# Fitting an antibody to a phage terminase small subunit

The surface this binder covers is a helix dotted with aspartates and arginines, flanked by the target's N-terminal segment, nearby hydrophobic helical faces and a loop near the C-terminus. It belongs to a P27 family phage terminase small subunit from Thioalkalivibrio thiocyanodenitrificans.

Target sequence: MKNRFAPPETLAAPEADIFVRLRDDFDIQDAPGLVLLHQLCRAHQLAREAREIVAREGLVVDGKAHPLLATIRDAEKQLAATMRQMNFDVEPLQAVGRPPMVA

Starting antibody Fv: VH: EVQLVESGGGLVKPGGSLRLSCAASGFTLSDYYSNWVRQAPGKGLEWVGRIRRKDSGGPTDYAAPVKGRFTISRDDSKNTLYLQMNSLKSEDTAVYYCTTLGYDDETGERVNYWGQGTLVTVSS VL: QSVLTQPPSVSGAPGQRVTISCTGSSSNSGRDLLVYWYQQLPGTAPKLIIYGNNKRPSGVPDRFSASKSGPSASLAITGLQAEDEADYYCQSLDLSSFDEDVFGTGTKVTVL

Predicted starting complex, target first:
């Protein structure tokens, strides 16, 4: 029997769902894969939560760009990099399994 | 031996309410993602909403056309999924399916089940 | 925008290959989609034939294959058989957003 790792308790409900869906779709059981999955979900959560704050407070605060705009950019960059490293865009395969991670 | 059985469909007038049930057997429903999907006659599939697994806290998500009118719930003691539909409109006329997505711990594969569907007709 | 466009129909003779495209309209969402494919035979409930972009559940023939690149996903059926005549739907979860799952517009496969 395989033990499936629960989503980390620090993830919000949407990111816990992303964690479970990706873990199960790609049968992620190895420590490096789980670390990357957690990193993906944390970057996703930060970007989402920062966007929610900016949506409420506006793009400009006290005549300057909202400080969280840089946070959003950095989190999205981390998210994209982690997704590329996990290599979810793969050519058709016959075998069931997780795609190779990008070095 | 796995089975999903929808019930509670029927004819209802616009503005009315209806509650659909989806009884699961052969597996534990709360270990699975559970979705409602509808199909208007002669049309394609439309996702209605979902309830997440018990170990993810069980939150629900809804498609925009039904948000605020439909409520998904799960009774773990009865192994049954529900769809409460309020303020029904003619565009809600469809066959309603329950469908579940899970994971087979032995094979590492996804497992997907569908019921037979139950027809909801919203008409004067 | 979570819109998944599929061709309304494709056709092929027995033994041929057909492909079905599934394209998201949102530029950011299309690269990050987690894609599923379903087959719906006439008068039946849908059946999952592809999950996790390109994986087949047990019991799905290997003549069904799928790929995903950015906003585009594709299902291929090789060695087309009469029993493959059905409606096919893609479904995605946008990994940049998590408010909705979305089904594609559906494709009727006709075996000539």
């Amino acid at each position: 029997m395989k033990n499936r790792f629960a989503p980390p308790e620090t993830l919000a409900a949407p990111e816990a769902d992303i964690f479970v869906r990706l873990r199960d779709d790609f049968d992620i059981q190895d420590a490096p894969g789980l670390v990357l999955l957690h990193q993906l979900c944390r970057a996703h959560q930060l970007a989402r939560e920062a966007r929610e704050i900016v949506a409420r407070e506006g793009l400009v605060v006290d005549g300057k760009a909202h400080p969280l705009l840089a946070t959003i950019r950095d989190a999205e960059k981390q998210l994209a990099a982690t997704m590329r490293q996990m290599n979810f865009d793969v050519e058709p395969l016959q075998a069931v399994g997780r795609p190779p991670m990008v070095a | 031996e796995v089975q999903l059985v929808e019930s509670g469909g029927g004819l209802v007038k616009p503005g009315g309410s209806l509650r659909l049930s989806c009884a699961a057997s052969g597996f534990t429903l709360s270990d699975y993602y559970s979705n409602w999907v509808r199909q208007a006659p002669g049309k394609g599939l439309e996702w209605v909403g979902r309830i997440r697994r018990k170990d993810s806290g069980g939150p629900t998500d809804y498609a925009a056309p039904v948000k605020g009118r439909f409520t998904i719930s799960r009774d773990d003691s009865k192994n049954t999924l529900y769809l409460q539909m309020n303020s029904l409109k003619s565009e809600d006329t469809a066959v309603y399916y329950c469908t579940t997505l899970g994971y087979d711990d032995e094979t590492g594969e996804r497992v997907n089940y569908w019921g037979q569907g139950t027809l909801v007709t919203v008409s004067s | 925008q979570s819109v998944l466009t599929q061709p309304p129909s494709v056709s092929g003779a027995p033994g041929q290959r057909v492909t079905i495209s599934c394209t998201g309209s949102s530029s950011n969402s299309g690269r990050d989609l987690l894609v599923y494919w379903y087959q719906q035979l006439p008068g039946t409930a849908p059946k999952l034939i592809i999950y996790g972009n390109n994986k087949r559940p047990s019991g799905v023939p290997d003549r069904f294959s799928a790929s995903k690149s950015g906003p585009s996903a594709s299902l291929a059926i090789t060695g087309l058989q009469a029993e493959d005549e059905a409606d096919y739907y893609c479904q995605s979860l946008d990994l940049s957003s998590f408010d909705e799952d979305v089904f594609g517009t559906g494709t009727k496969v006709t075996v000539l």

All structures and outcomes here come from computation, with nothing measured by experiment. Numbering runs sequentially along each chain. Binder residues are marked heavy or light, and unmarked residues are the target's. Each mutant is made from, and compared with, the working design, meaning the best so far.

## Around Asp17 and Phe26

Heavy Tyr33 hydrogen-bonds to Asp17 and touches Val20, while light Lys55 rests against Asp25 and Phe26. Would heavy Y33R with light K55R be a step backward? No, the prediction is more like standing still. Light Arg55 reaches Pro92 and the Gly97 backbone, but heavy Arg33 loses the tyrosine's contacts and nears the like charge of Arg21, so the effects may cancel.

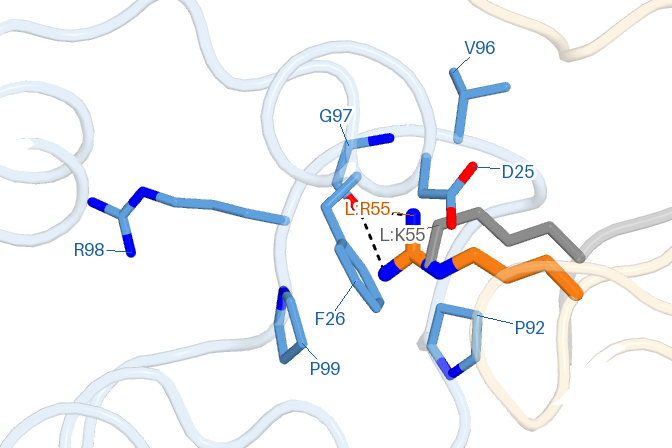
Light K55R near Phe26, Pro92 and Gly97, with the old side chain gray, the new one orange and target residues blue. Each close-up shows one of several predicted models, with close polar atoms joined by dashes; some don't hold up in repeat predictions, and the text doesn't count them.

Heavy Glu106 and Thr107 graze Met1 and Lys2, and light Arg56 has no lasting partner. How does predicted affinity respond to heavy Y33H, E106N and T107K with light R56Y? It holds steady. The pose shifts and the histidine only brushes Asp17, but heavy Arg53 gains a salt bridge there, perhaps compensating.

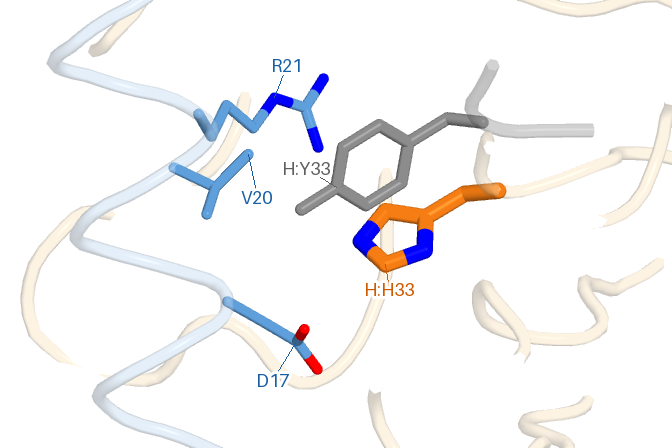
Heavy Y33H beside Asp17, Val20 and Arg21.

Light Ser96 skims His44, and light Phe98 lies against Pro14 and Ile18. If we combine light S96L and F98Y with heavy Y33R and light K55R, does the modelled hold change? Yes, it improves, and this becomes the working design. Light Leu96 meets Leu79, light Tyr98 hydrogen-bonds to the Arg48 backbone, and heavy Arg33 pairs with Asp17. Since the arginines alone changed little, the additions at light 96 and 98 probably matter, separately or together.

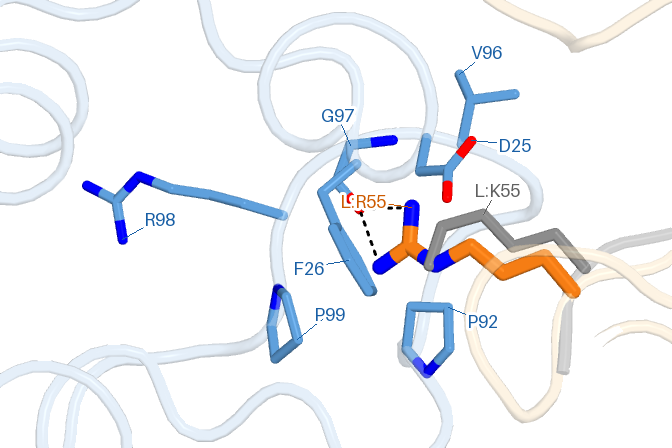
Light K55R beside Phe26, Pro92 and Gly97.

## The acidic stretch from Asp17 to Asp27

Heavy Arg33, Arg52 and Arg53 gather at Asp17, while heavy Arg110 forms salt bridges with Asp24 and Asp25. Does heavy R33N, R52G, R53F and R110K together retain, exceed or fall short of the working design's predicted binding? It falls far short. The Asp17 bridges vanish and the lysine pairs only with Asp25, suggesting this acidic face needs more positive charge.

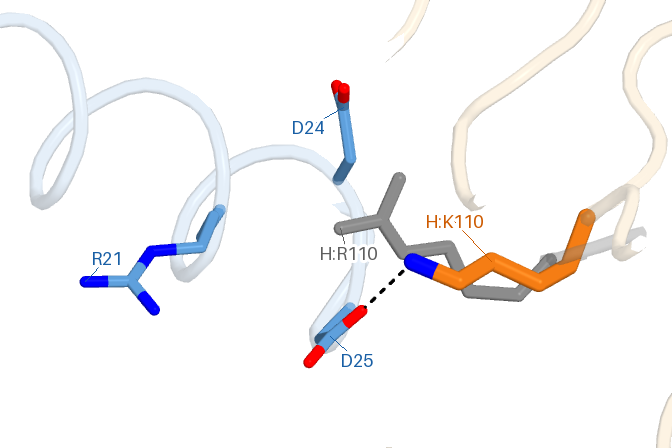
Heavy R110K beside Arg21, Asp24 and Asp25.

Heavy Tyr103 touches Arg4 and Asp24 and hydrogen-bonds to Asp27, and light Arg55 links Phe26 to the C-terminal loop. Would heavy R33H, Y103K and R110Q with light R55W set the binder back? Yes, predicted binding worsens greatly, and the pose moves. The lysine pairs with Asp27 but crowds Arg4's positive charge, and the tryptophan loses the loop. Neutral replacements for the heavy arginines probably add to the cost.

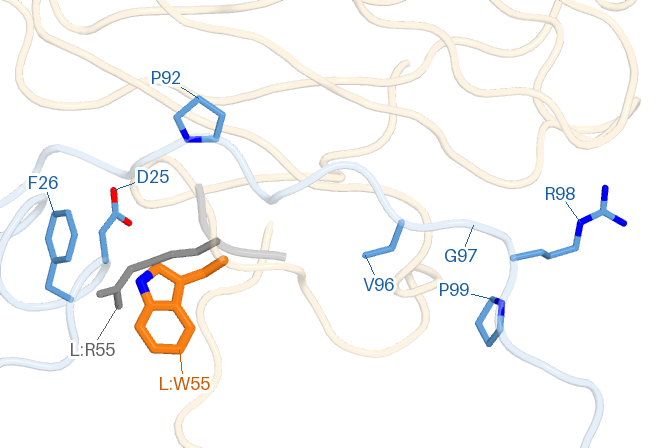
Light R55W near Asp25, Phe26 and Pro92.

Heavy Gly108 grazes Asp24, Asp27 and Val96, and light Tyr51 leans on Asp25. What happens to predicted affinity with heavy G108M and R110N plus light Y51N? It falls steeply. In a shifted pose the methionine finds no partner, while both asparagines make hydrogen bonds, which apparently cannot replace the arginine's charge and the tyrosine's ring.

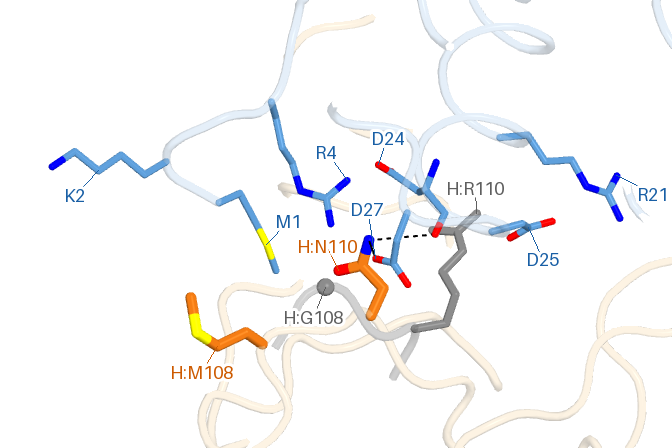
Heavy R110N and G108M near Arg4, Asp24, Asp25 and Asp27.

Heavy Arg52 and Ser56 sit by Asp17, and light Asn53 hydrogen-bonds to the Phe88 backbone. If we swap in heavy R52K, S56A and R110N with light N53W, does the modelled grip differ? Yes, it is much weaker. The tryptophan reaches Phe26, Asn87 and Val90, but the pose changes and the salt bridges to Asp24 and Asp25 disappear, a likely contributor.

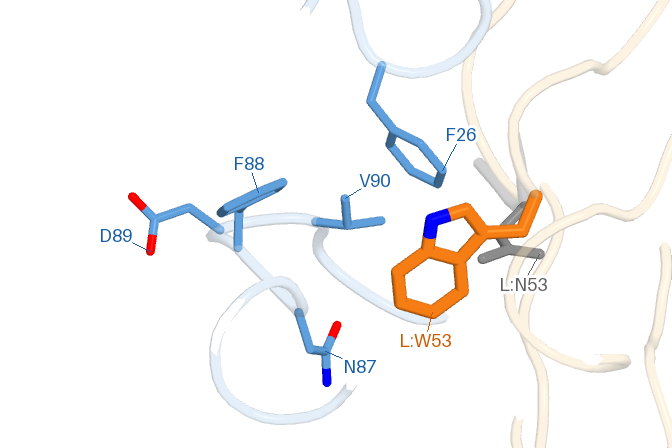
Light N53W among Phe26, Asn87, Phe88 and Val90.

Heavy Tyr32 brushes Arg4, heavy Glu109 brushes Val96, and heavy Asn112 makes no stable contact. Does the heavy Y32D, E109D and N112D mutant match, exceed or trail the working design's predicted binding? It exceeds it and is carried forward. Neighboring heavy residues gain contact with Pro7 and Ala13, yet heavy Asp32 sits near the like charges of Asp17 and Asp24. The contacts do not readily explain the gain.

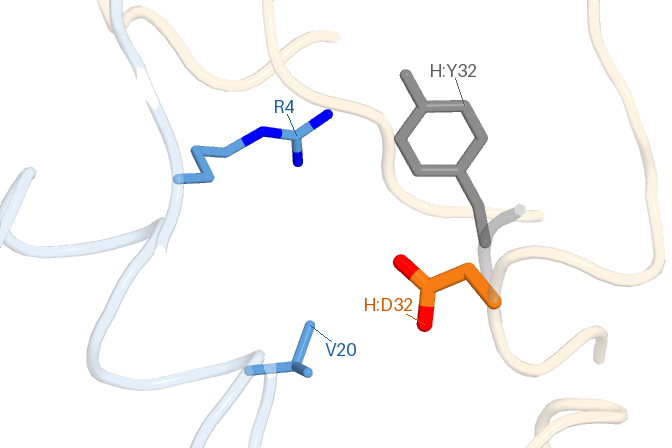
Heavy Y32D near Arg4 and Val20.

## Ala13, Ile18 and the neighboring helices

Light Leu95 nestles against Ile18, His44 and Met83, while light Tyr98 now touches His44, Arg48 and Arg51 and hydrogen-bonds to Glu76. Would light L95K with Y98G be a step backward? Yes, a large one in the prediction, which cannot place the binder reliably. Putting charge on a hydrophobic patch and removing a ring plausibly undermines the fit.

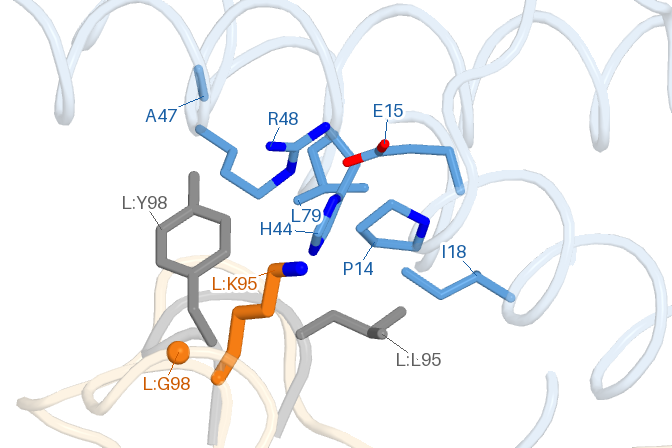
Light L95K and Y98G laid onto the earlier design's pose, near Ile18, His44 and Arg48.

Heavy Arg33 lies near Arg21, heavy Thr107 grazes Lys2 and Val96, and light Asp32 grazes Met83. Where does predicted affinity go with heavy R33L and T107Y plus light D32A? It falls. The alanine settles against Met83, but the leucine and tyrosine contribute little. The pose shifts and contacts with Pro7 and Ala13 are lost, which may outweigh any relief from repulsion.

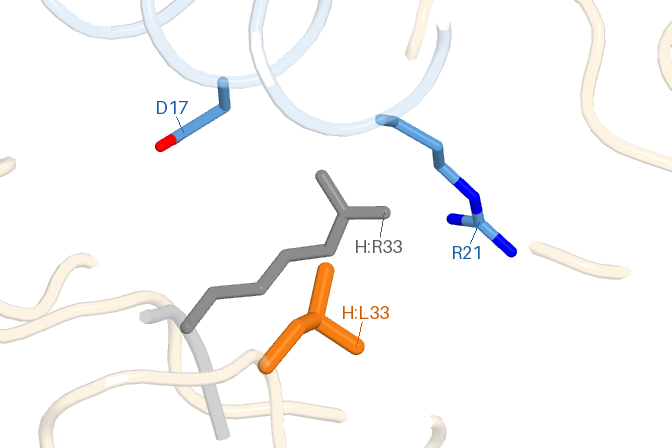
Heavy R33L beside Asp17 and Arg21.

Heavy Arg52 covers Ala13 and Pro14 and pairs with Asp17, while heavy Ser56 touches Ala13. With heavy R52I and S56V, does the modelled binder hold on any differently? Yes, it holds on better, giving a new working design. Isoleucine meets Ala13 and Asp17, and valine meets Ala16. These small alanines probably suit nonpolar partners, while heavy Arg33 takes over the Asp17 salt bridge.

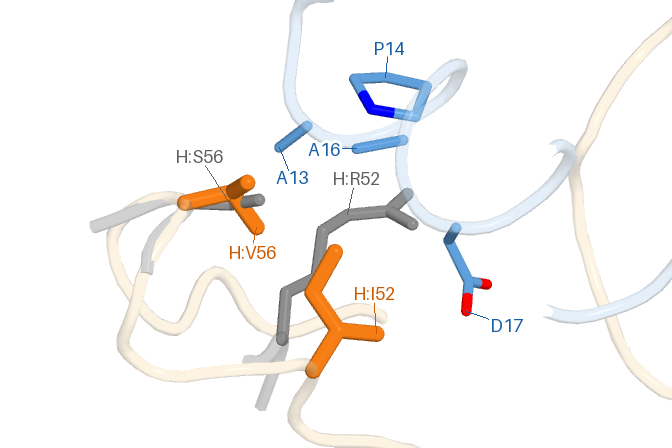
Heavy R52I and S56V beside Ala13, Ala16 and Asp17.

Light Tyr98 now lies against Pro14 and Ile18 and hydrogen-bonds to Asp17, and light Leu34 touches Arg21, Leu22 and Phe26. Does light L34A with Y98R keep, beat or miss the working design's predicted binding? It misses by far. Alanine hardly reaches the target, arginine finds no lasting partner, and the pose moves. Lost hydrophobic contact is the likely cause.

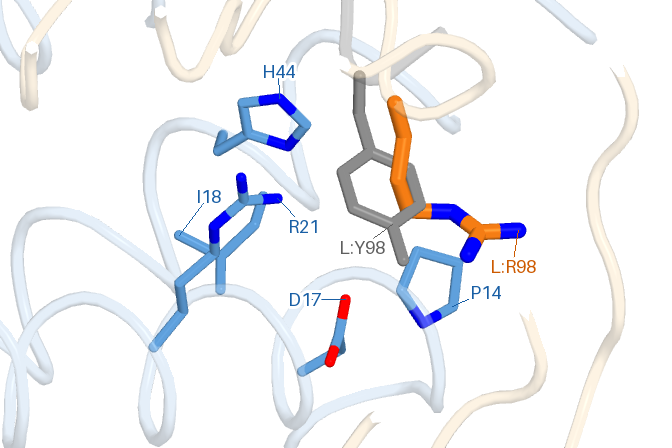
Light Y98R near Pro14, Asp17 and Ile18.

Heavy Arg110 still touches Asp24 and pairs with Asp25. Would heavy R110S, with Y98H replacing that same light tyrosine, be a setback? Yes, predicted binding drops sharply. Serine offers Asp25 only a hydrogen bond, and histidine keeps just Pro14. Either loss could be responsible.

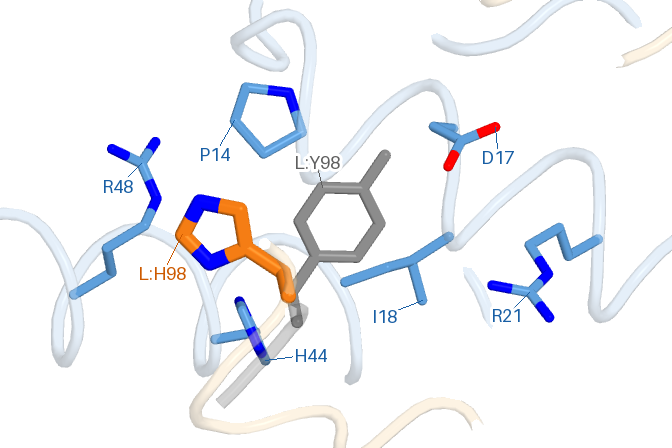
Light Y98H near Pro14, Asp17 and Ile18.

## The N-terminal segment and the rest of the rim

Heavy Asp104 grazes Lys2, heavy Asp105 pairs with Arg4 and binds the Lys2 backbone, and light Leu95 touches Ile18 and Leu22 while its backbone bonds to His44. How does predicted affinity change with heavy D104N and D105Y plus light L95Y and Y98F? It falls greatly. Heavy Tyr105 reaches Met1, Asn3 and Gln29, but this seems a poor trade for the Arg4 salt bridge and the light-chain hydrogen bonds to His44 and Asp17.

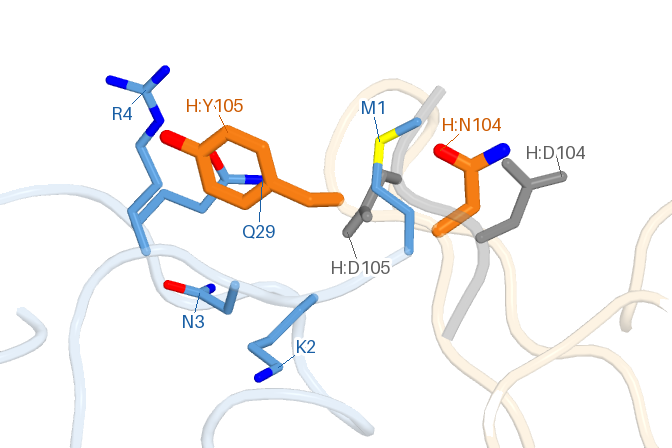
Heavy D105Y and D104N near Met1, Lys2, Arg4 and Gln29.

Light Tyr51 still rests on Asp25. If we swap in light Y51V, along with heavy D105E and light L95F at the sites just described, does the modelled hold change? Yes, it loosens greatly. Valine keeps Asp25, but the longer glutamate misses the Arg4 bridge, and the phenylalanine mutant loses backbone bonds to His44. Shape seems to matter even when charge or hydrophobicity is preserved.

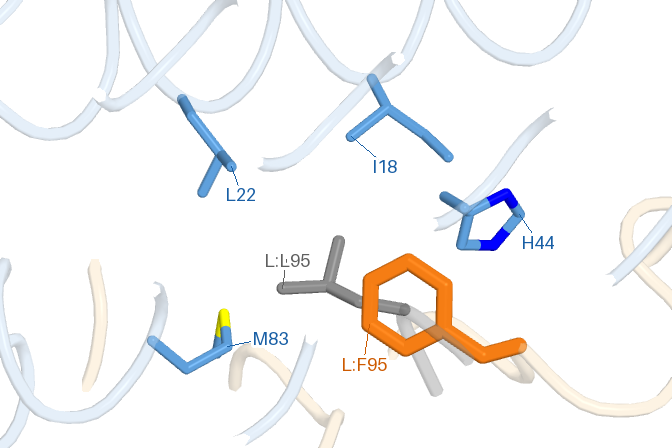
Light L95F among Ile18, Leu22, His44 and Met83.

Heavy Ile52 touches Ala13 and Asp17, while light Arg55 lies against Phe26 and Pro92 and bonds to the Asp25 and Gly97 backbones. Does heavy I52L with light R55K retain, exceed or fall short of the working design's predicted binding? It retains it, and the working design stays. Both replacements preserve the packing, so the lost hydrogen bonds appear dispensable.

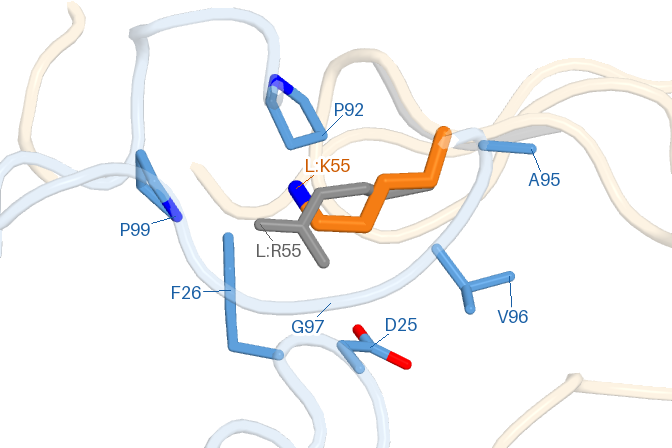
Light R55K beside Asp25, Phe26, Pro92 and Gly97.

Heavy Tyr103 spans Lys2, Arg4, Asp24 and Asp27, while heavy Glu106 and Gly108 only skim the target. Would heavy I52Y, Y103G, E106D and G108S be a step backward? Yes, predicted binding worsens. Heavy Tyr52 adds Pro14, the aspartate has no partner, and the serine hydrogen-bonds to Lys2 and Asp27, probably too little to replace the missing ring.

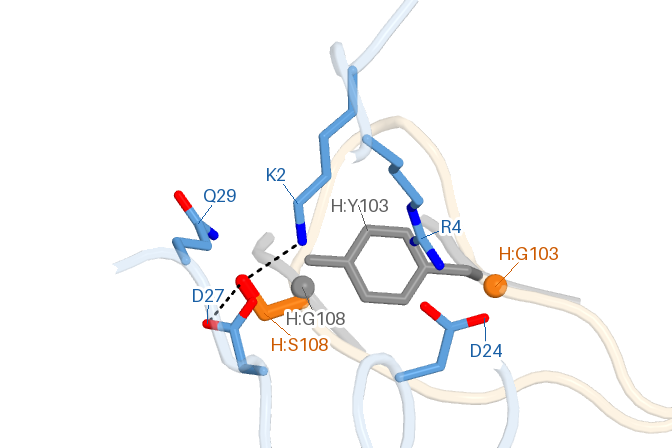
Heavy G108S and Y103G near Lys2, Arg4, Asp24 and Asp27.

Light Arg31 touches Met83 near Arg84, and heavy Arg33 pairs with Asp17. What becomes of predicted affinity with light R31G and the reversions heavy R33Y, light R55K and light Y98F? It falls a long way. Glycine loses Met83, tyrosine replaces the salt bridge with hydrogen bonds, and phenylalanine moves toward His44 and Arg48. The lysine was tolerated earlier, so the other substitutions are likelier causes.

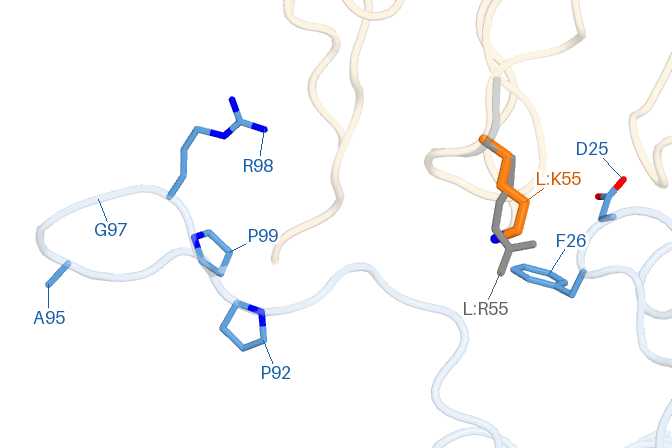
Light R55K near Phe26, Pro92 and Gly97.

## What this surface asks of a binder

The best design carries heavy Y32D, Y33R, R52I, S56V, E109D and N112D with light K55R, S96L and F98Y. Its modelled interface is confident, and it is predicted to bind far better than the start.

Final sequence: VH: EVQLVESGGGLVKPGGSLRLSCAASGFTLSDDRSNWVRQAPGKGLEWVGRIIRKDVGGPTDYAAPVKGRFTISRDDSKNTLYLQMNSLKSEDTAVYYCTTLGYDDETGDRVDYWGQGTLVTVSS VL: QSVLTQPPSVSGAPGQRVTISCTGSSSNSGRDLLVYWYQQLPGTAPKLIIYGNNRRPSGVPDRFSASKSGPSASLAITGLQAEDEADYYCQSLDLLSYDEDVFGTGTKVTVL

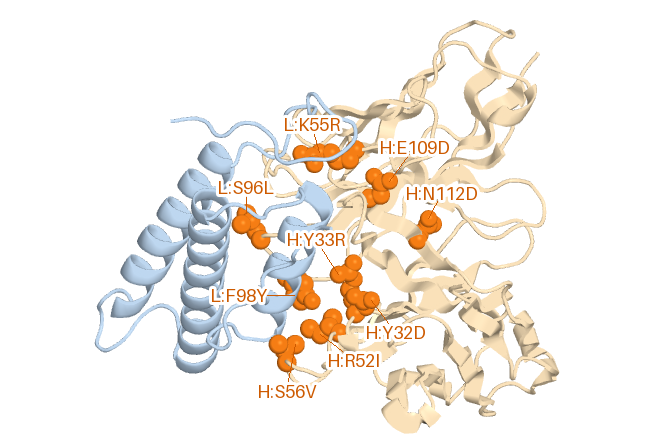
The final complex, with the target pale blue, the binder pale orange and side chains that differ from the start as orange spheres.

The predictions favor arginine at heavy 110 facing Asp24 and Asp25, aspartate at heavy 105 facing Arg4, and tyrosine at heavy 103 between them. Around Asp17, they favor arginine at heavy 33 alongside aliphatic residues at heavy 52 and 56 that cover Ala13 and Ala16. On the light chain, they favor leucines at 34, 95 and 96 against Ile18, Leu22, Phe26 and Leu79, with tyrosines at 51 and 98. Light 55 appears to accept arginine or lysine.

They argue against replacing heavy Arg110, even with lysine, putting charge or a ring at light 95, or trading large contacting side chains for glycine or alanine. Because the substitutions came in groups, these preferences are inferences, strongest where several mutants agree.